Engineer: The site on this DUF2200 domain-containing protein, from the Terrabacteria group, mixes greasy side chains with charges of both signs. How does an 81-residue minibinder cover the first while satisfying the second?

The target: MGDDLSSVFKKVTRKGRTKEELAEVICWLTQLDTTELEQTITSTQTLAEFFAKIKLNPKANLIKGKVCGIQVEVLADPFLRKVRYLDKLVDELAQGKPMAKVLRT

The starting binder: MSFPERLRRTAERLRRNGFPDLAMILEGYYEGYKNGEIGDDPGEEYLIYRDLSIILNNDLPEEDKRFVRELRDEMYRKLHQ

The two are predicted to dock like this:
Amino acid sequence: MGDDLSSVFKKVTRKGRTKEELAEVICWLTQLDTTELEQTITSTQTLAEFFAKIKLNPKANLIKGKVCGIQVEVLADPFLRKVRYLDKLVDELAQGKPMAKVLRT
Amino acid sequence: MSFPERLRRTAERLRRNGFPDLAMILEGYYEGYKNGEIGDDPGEEYLIYRDLSIILNNDLPEEDKRFVRELRDEMYRKLHQ
Repeated sequence: MGDDLSSVFKKVTRKGRTKEELAEVICWLTQLDTTELEQTITSTQTLAEFFAKIKLNPKANLIKGKVCGIQVEVLADPFLRKVRYLDKLVDELAQGKPMAKVLRT
Repeated sequence: MSFPERLRRTAERLRRNGFPDLAMILEGYYEGYKNGEIGDDPGEEYLIYRDLSIILNNDLPEEDKRFVRELRDEMYRKLHQ
């Protein structure tokens, strides 16, 4: 988990977004609090183990569109879809979208 | 054969062998390369590397694993240049 999240932090900070904004997005998606997120960052668990334990925000199904050529809403596998949801939100942050647009309310 | 073309060929194998969601991942990256949406950006190369690693954690036929592993190892080398 640490290497994966470190690479995501670098992607958004290169585009002028803050790690606090990314943390807010991840917490919104995963329903973790900041303590749980910090434990996840330092953990040795895999992405598969992590997403198997969590229930995503129910509004995650409002996340639509493409990231890296993949239409998020067409994937049938729940694990792959959860990964794509995270990727889509990170891409929106990197593109400069306001937090109010990134977080589905 | 180019890296994007090897992605496409590997996706065809995965689809034939019953892994359509995994094939869609590689097909998406192939289209991204073809359309110029993906280049040599480390952020994009990391995502491809991560997804190839996810694909390898599936119960694939050994021939398919070999194709996927070659792609992943190439991305690994690019990321660690």

Analyst: It starts with helix 2 against the target's loop residues from C68 to D77, and helix 3 against target helices carrying S7, R84 and D87. Every structure and binding change here is computed, not measured. Each step is compared with the parent, the best design so far.

Engineer: How does binding shift, if at all, with I54L?

Analyst: It is predicted to shift downward. Both side chains rest against the target's F79 from helix 3, so the contacts don't explain the loss.

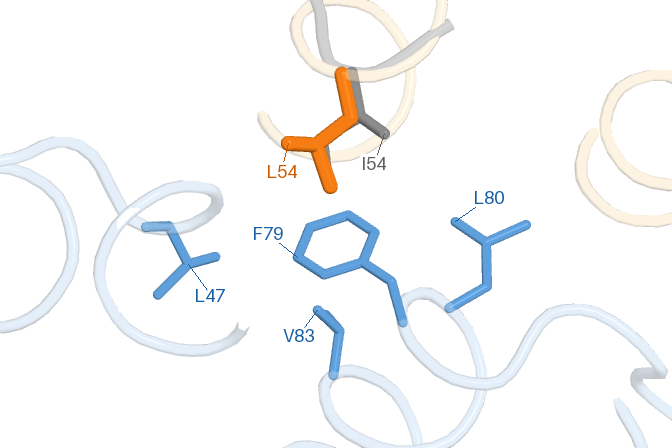
I54L beside target L47, F79, L80 and V83, with the old side chain gray, the new one orange and target residues blue. In every panel, a dashed line is a polar contact in that particular model; the discussion ignores those that don't recur across predictions.

Engineer: Does L47V on the binder enhance binding?

Analyst: No, it sharply reduces predicted binding. This helix 3 leucine only grazes target K11, C68 and D87, yet valine leaves no reliable bound arrangement. Leucine's reach or greater helix preference may matter.

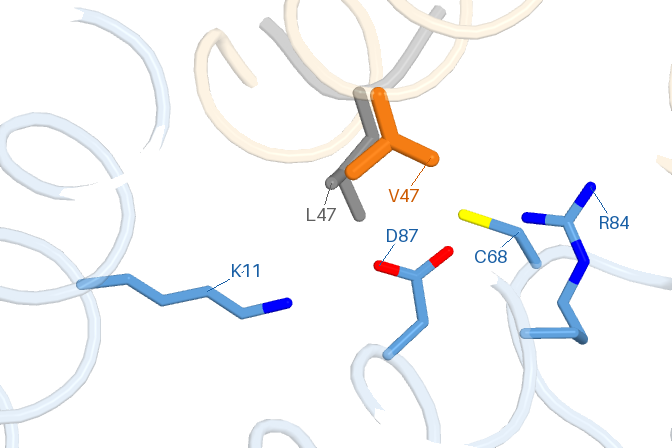
L47V with target K11, C68, R84 and D87.

Engineer: State how D21V alters the interaction.

Analyst: The modelled interaction is greatly diminished, with no dependable placement. D21, on helix 2, hydrogen-bonds to the backbone of target A76 and D77, which valine's side chain cannot do.

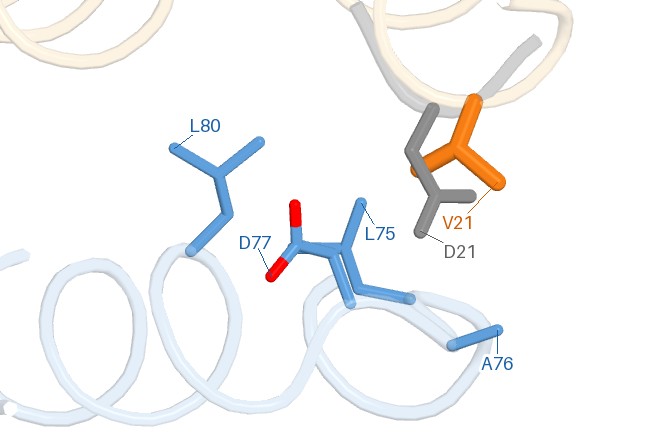
D21V with target L75, A76, D77 and L80.

Engineer: Which way does binding move with G32E?

Analyst: Strongly upward, in the prediction. Glycine makes no lasting contact from helix 2, whereas glutamate lies against target C68 and G69 and hydrogen-bonds to the G69 backbone. Binder E44 also gains a salt bridge to target K11. Filling the gap and steadying the helix may both help. This becomes the parent.

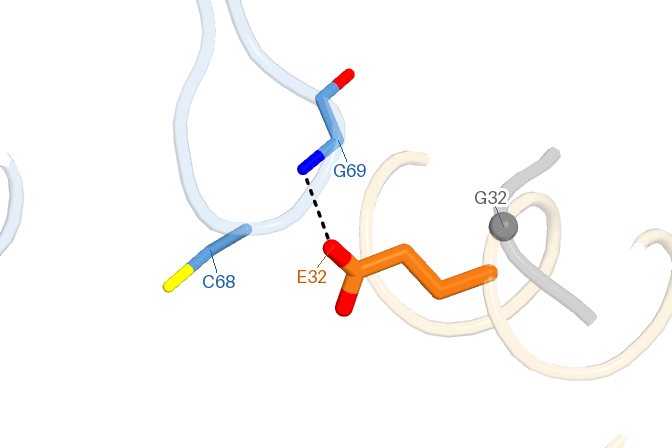
G32E with target C68 and G69.

Engineer: Does D21K improve binding?

Analyst: No, computed binding falls steeply. Lysine forms a salt bridge with target D77 but gives up the backbone hydrogen bonds and the contact with L75 and A76. Those apparently outweigh pairing the charges.

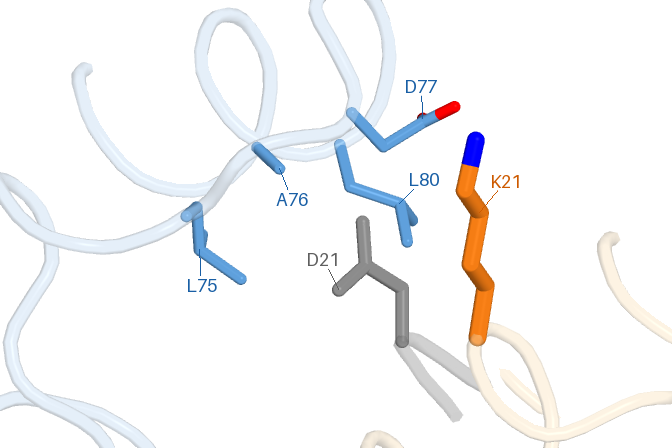
D21K with target L75, A76, D77 and L80.

Engineer: Describe what D21E does to the interaction.

Analyst: It leaves the predicted interaction about the same, so the parent stays. Glutamate keeps the backbone bonds despite the like charge of target D77, and binder I25 picks up target I70. The loop seems to want a hydrogen-bond acceptor here.

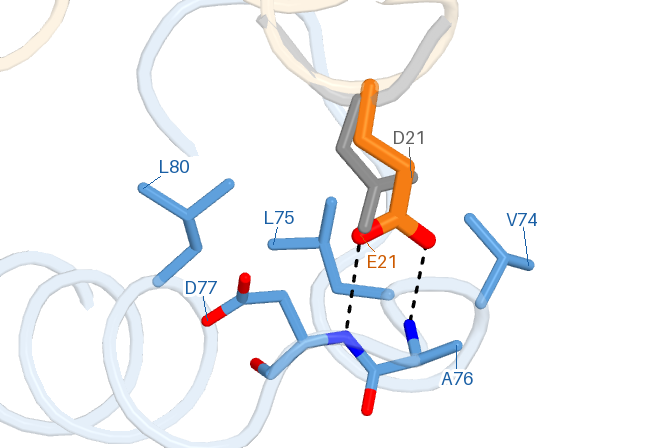
D21E with target V74, L75, A76, D77 and L80.

Engineer: Is there any shift with R50E?

Analyst: A large downward one is predicted, with no trustworthy pose. R50, on helix 3, touches target L47 and forms a salt bridge with D87, though it sits near R84. Glutamate would probably turn that bridge into repulsion.

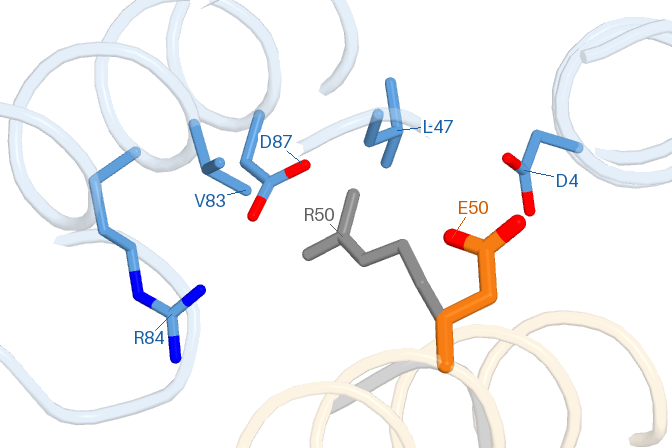
R50E laid onto the parent's pose, with target D4, L47, R84 and D87.

Engineer: Do Y29F and Y46F together enhance binding?

Analyst: Yes, they enhance predicted binding, and both are carried forward. On helix 2, F29 keeps tyrosine's contact with target C68. On helix 3, F46 stays against target D4 and S7 but loses D3 and the hydrogen bonds to D4. Binder E32 also loses its bond to G69. Lost bonds don't explain a gain, and neither mutation can be credited alone.

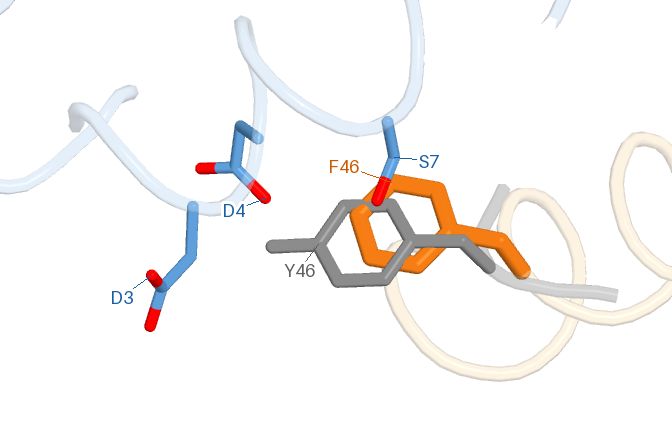
Y46F with target D3, D4 and S7.

Engineer: State how R50F with D51E alters the interaction.

Analyst: The computed interaction is severely diminished, and the binder has no clear placement. In the parent, these helix 3 neighbours complement the target, R50 pairing with D87 and D51 with R84. Phenylalanine removes one charge and glutamate moves the other, so either could contribute.

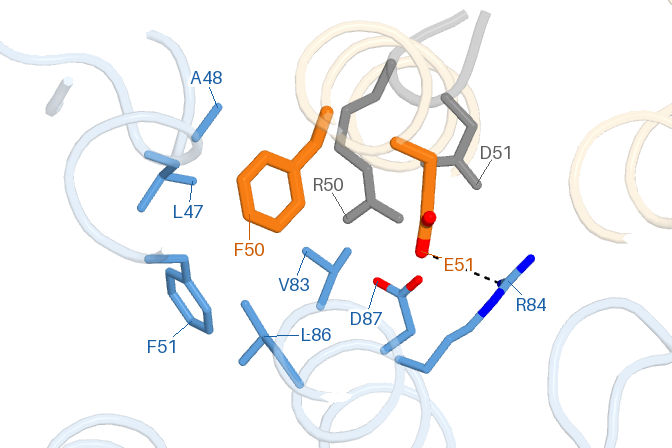
R50F and D51E with target L47, V83, R84 and D87.

Engineer: How does binding shift with R50L?

Analyst: Far downward in the model, again without a settled pose. Leucine brings no repelling charge, which suggests that losing the bridge to target D87 is costly in itself.

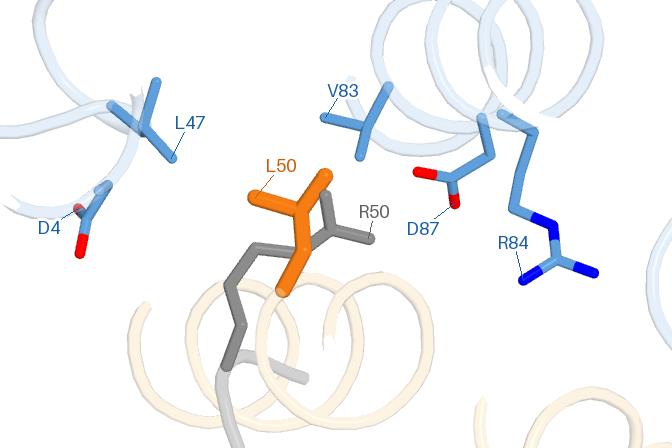
R50L with target D4, L47, R84 and D87.

Engineer: Does G28A with R50F strengthen binding?

Analyst: No, predicted binding drops heavily, and no convincing complex emerges. G28, on helix 2, just brushes target C68, G69 and I70. Losing R50's salt bridge could account for the drop, so alanine's effect is unclear.

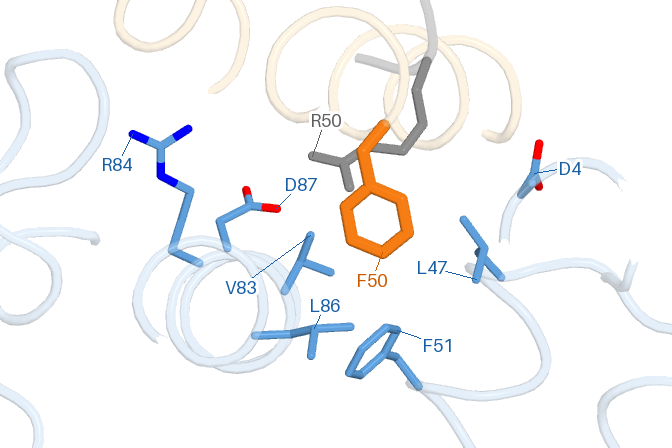
R50F with target L47, F51, R84 and D87.

Engineer: Describe the effect of M24E.

Analyst: The modelled interaction is much weaker. Methionine on helix 2 lies against target L75, while glutamate hardly reaches L75 or I70. Binder D21 also loses its contact with L75 and A76, including the A76 backbone bond. A charge probably suits this greasy patch poorly.

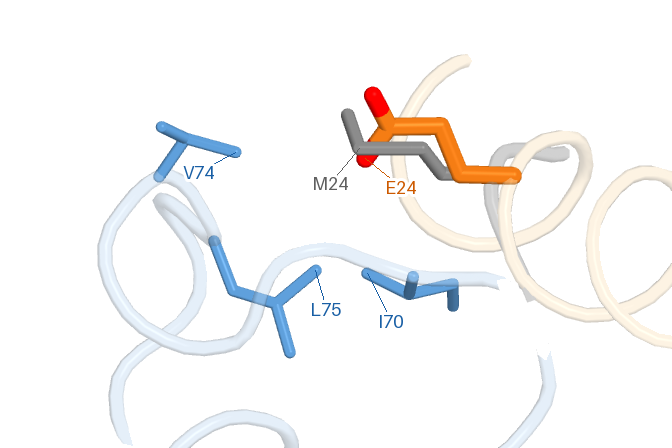
M24E with target I70, V74 and L75.

Engineer: Where does binding go with D51Y?

Analyst: It is expected to go down. Tyrosine touches target V83, R84 and D87 and hydrogen-bonds to the last two. Binder P42 reaches target R14, and R50 gains a bridge to target D4. However, the bridge to R84 disappears, as does binder D21's packing against D77. The added contacts apparently fail to compensate.

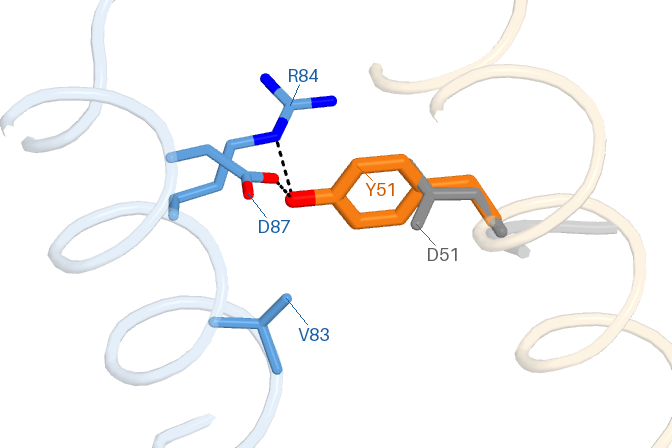
D51Y with target V83, R84 and D87.

Engineer: Does G43Y enhance binding?

Analyst: Yes, the prediction improves, making this the parent. Glycine on helix 3 only skims target R14, whereas tyrosine settles against S7, V8 and K11. Its ring plausibly covers exposed valine and lysine carbons. Binder D41 also gains a salt bridge to target K11, and I54 reaches target V83.

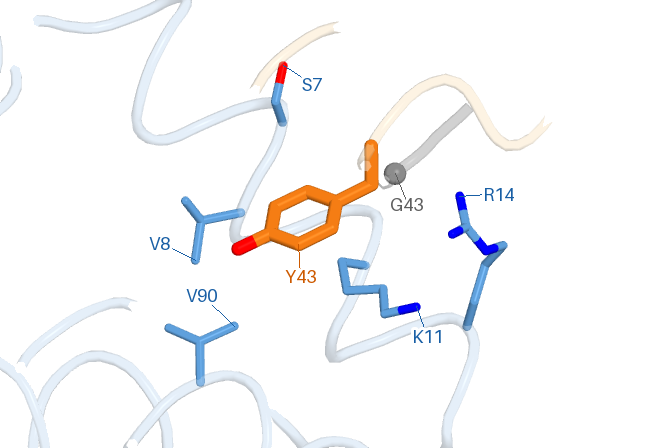
G43Y with target S7, V8, K11 and R14.

Engineer: State how G28A with binder L47F alters the interaction.

Analyst: The predicted interaction is greatly diminished. Alanine now presses on target G69 and I70, and phenylalanine on V8 and K11, where the old residues made only glancing contacts. Binder I25 trades target L75 for L80, D21 stops packing against D77, and Y43 adds target K10 and R14. Extra bulk may displace the helices, but the two mutations can't be separated.

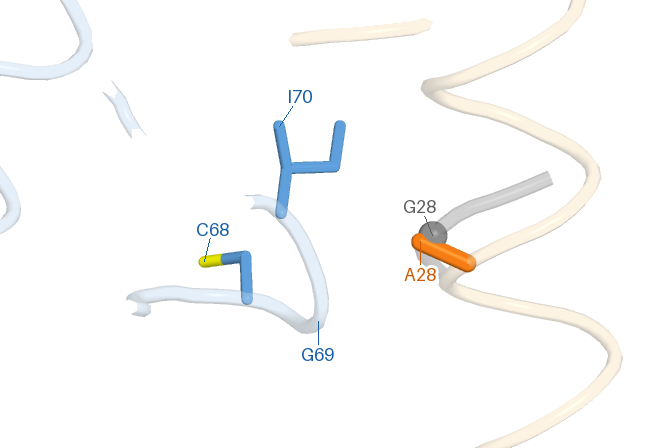
G28A with target C68, G69 and I70.

Engineer: Does binding shift with F29Y and E32Q?

Analyst: Not appreciably in the model, so the parent stays. Y29 still meets target C68, Q32 still covers C68 and G69, and binder I25 moves from target L75 to L80. Unless the mutations offset each other, position 32 needs no charge and position 29 takes either ring.

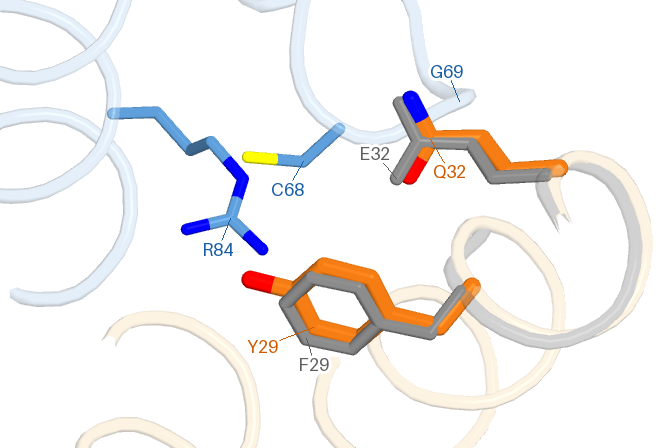
E32Q and F29Y with target C68, G69 and R84.

Engineer: Does D21E enhance binding in this parent?

Analyst: No, predicted binding is essentially unaltered, and the parent stays. Glutamate no longer packs against target D77 but retains the backbone bonds to A76 and D77, while binder I25 swaps target L75 for L80. Either acid appears to serve.

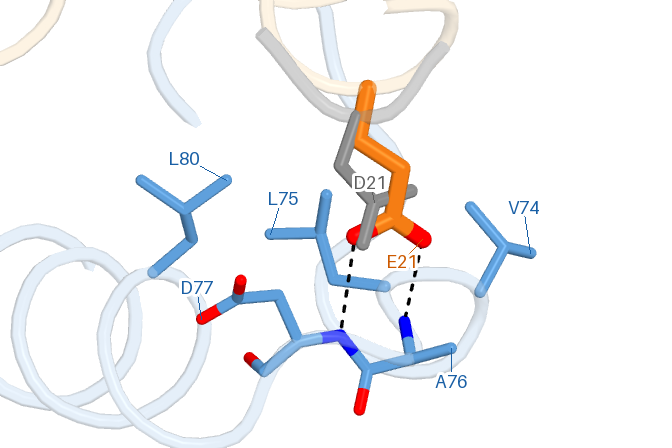
D21E with target V74, L75, A76, D77 and L80.

Engineer: Which design comes out best overall?

Analyst: The one carrying Y29F, G32E, G43Y and Y46F. Its interface is confidently modelled, and its predicted binding is far better than the start's.

Its sequence: MSFPERLRRTAERLRRNGFPDLAMILEGFYEEYKNGEIGDDPYEEFLIYRDLSIILNNDLPEEDKRFVRELRDEMYRKLHQ

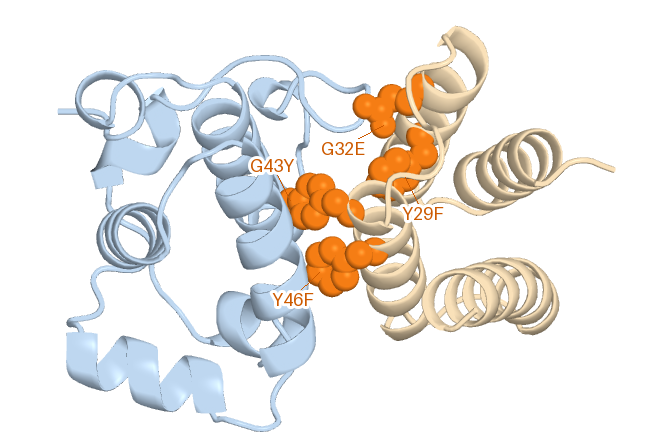
The whole final complex, with the target pale blue, the binder pale orange and side chains that differ from the start as orange spheres.

Engineer: So what does this target want from a binder?

Analyst: On binder helix 2, the predictions favor an acid at 21 for the backbone of target A76 and D77, and nonpolar residues at 24 and 25 near target L75. They favor a ring at 29 against target C68, and glutamate, or probably glutamine, at 32 over C68 and G69.

On helix 3, they favor Y43 and F46 along the target helix from D4 to K11, with leucine kept at 47 and isoleucine at 54. R50 and D51 should stay opposite target D87 and R84.

They disfavor valine or lysine at 21, an acid at 24, replacing R50, and enlarging 28 and 47 together. Filling the gaps at glycines 32 and 43 improves predicted binding, but new contacts that cost an existing salt bridge or backbone bond tend to lower it.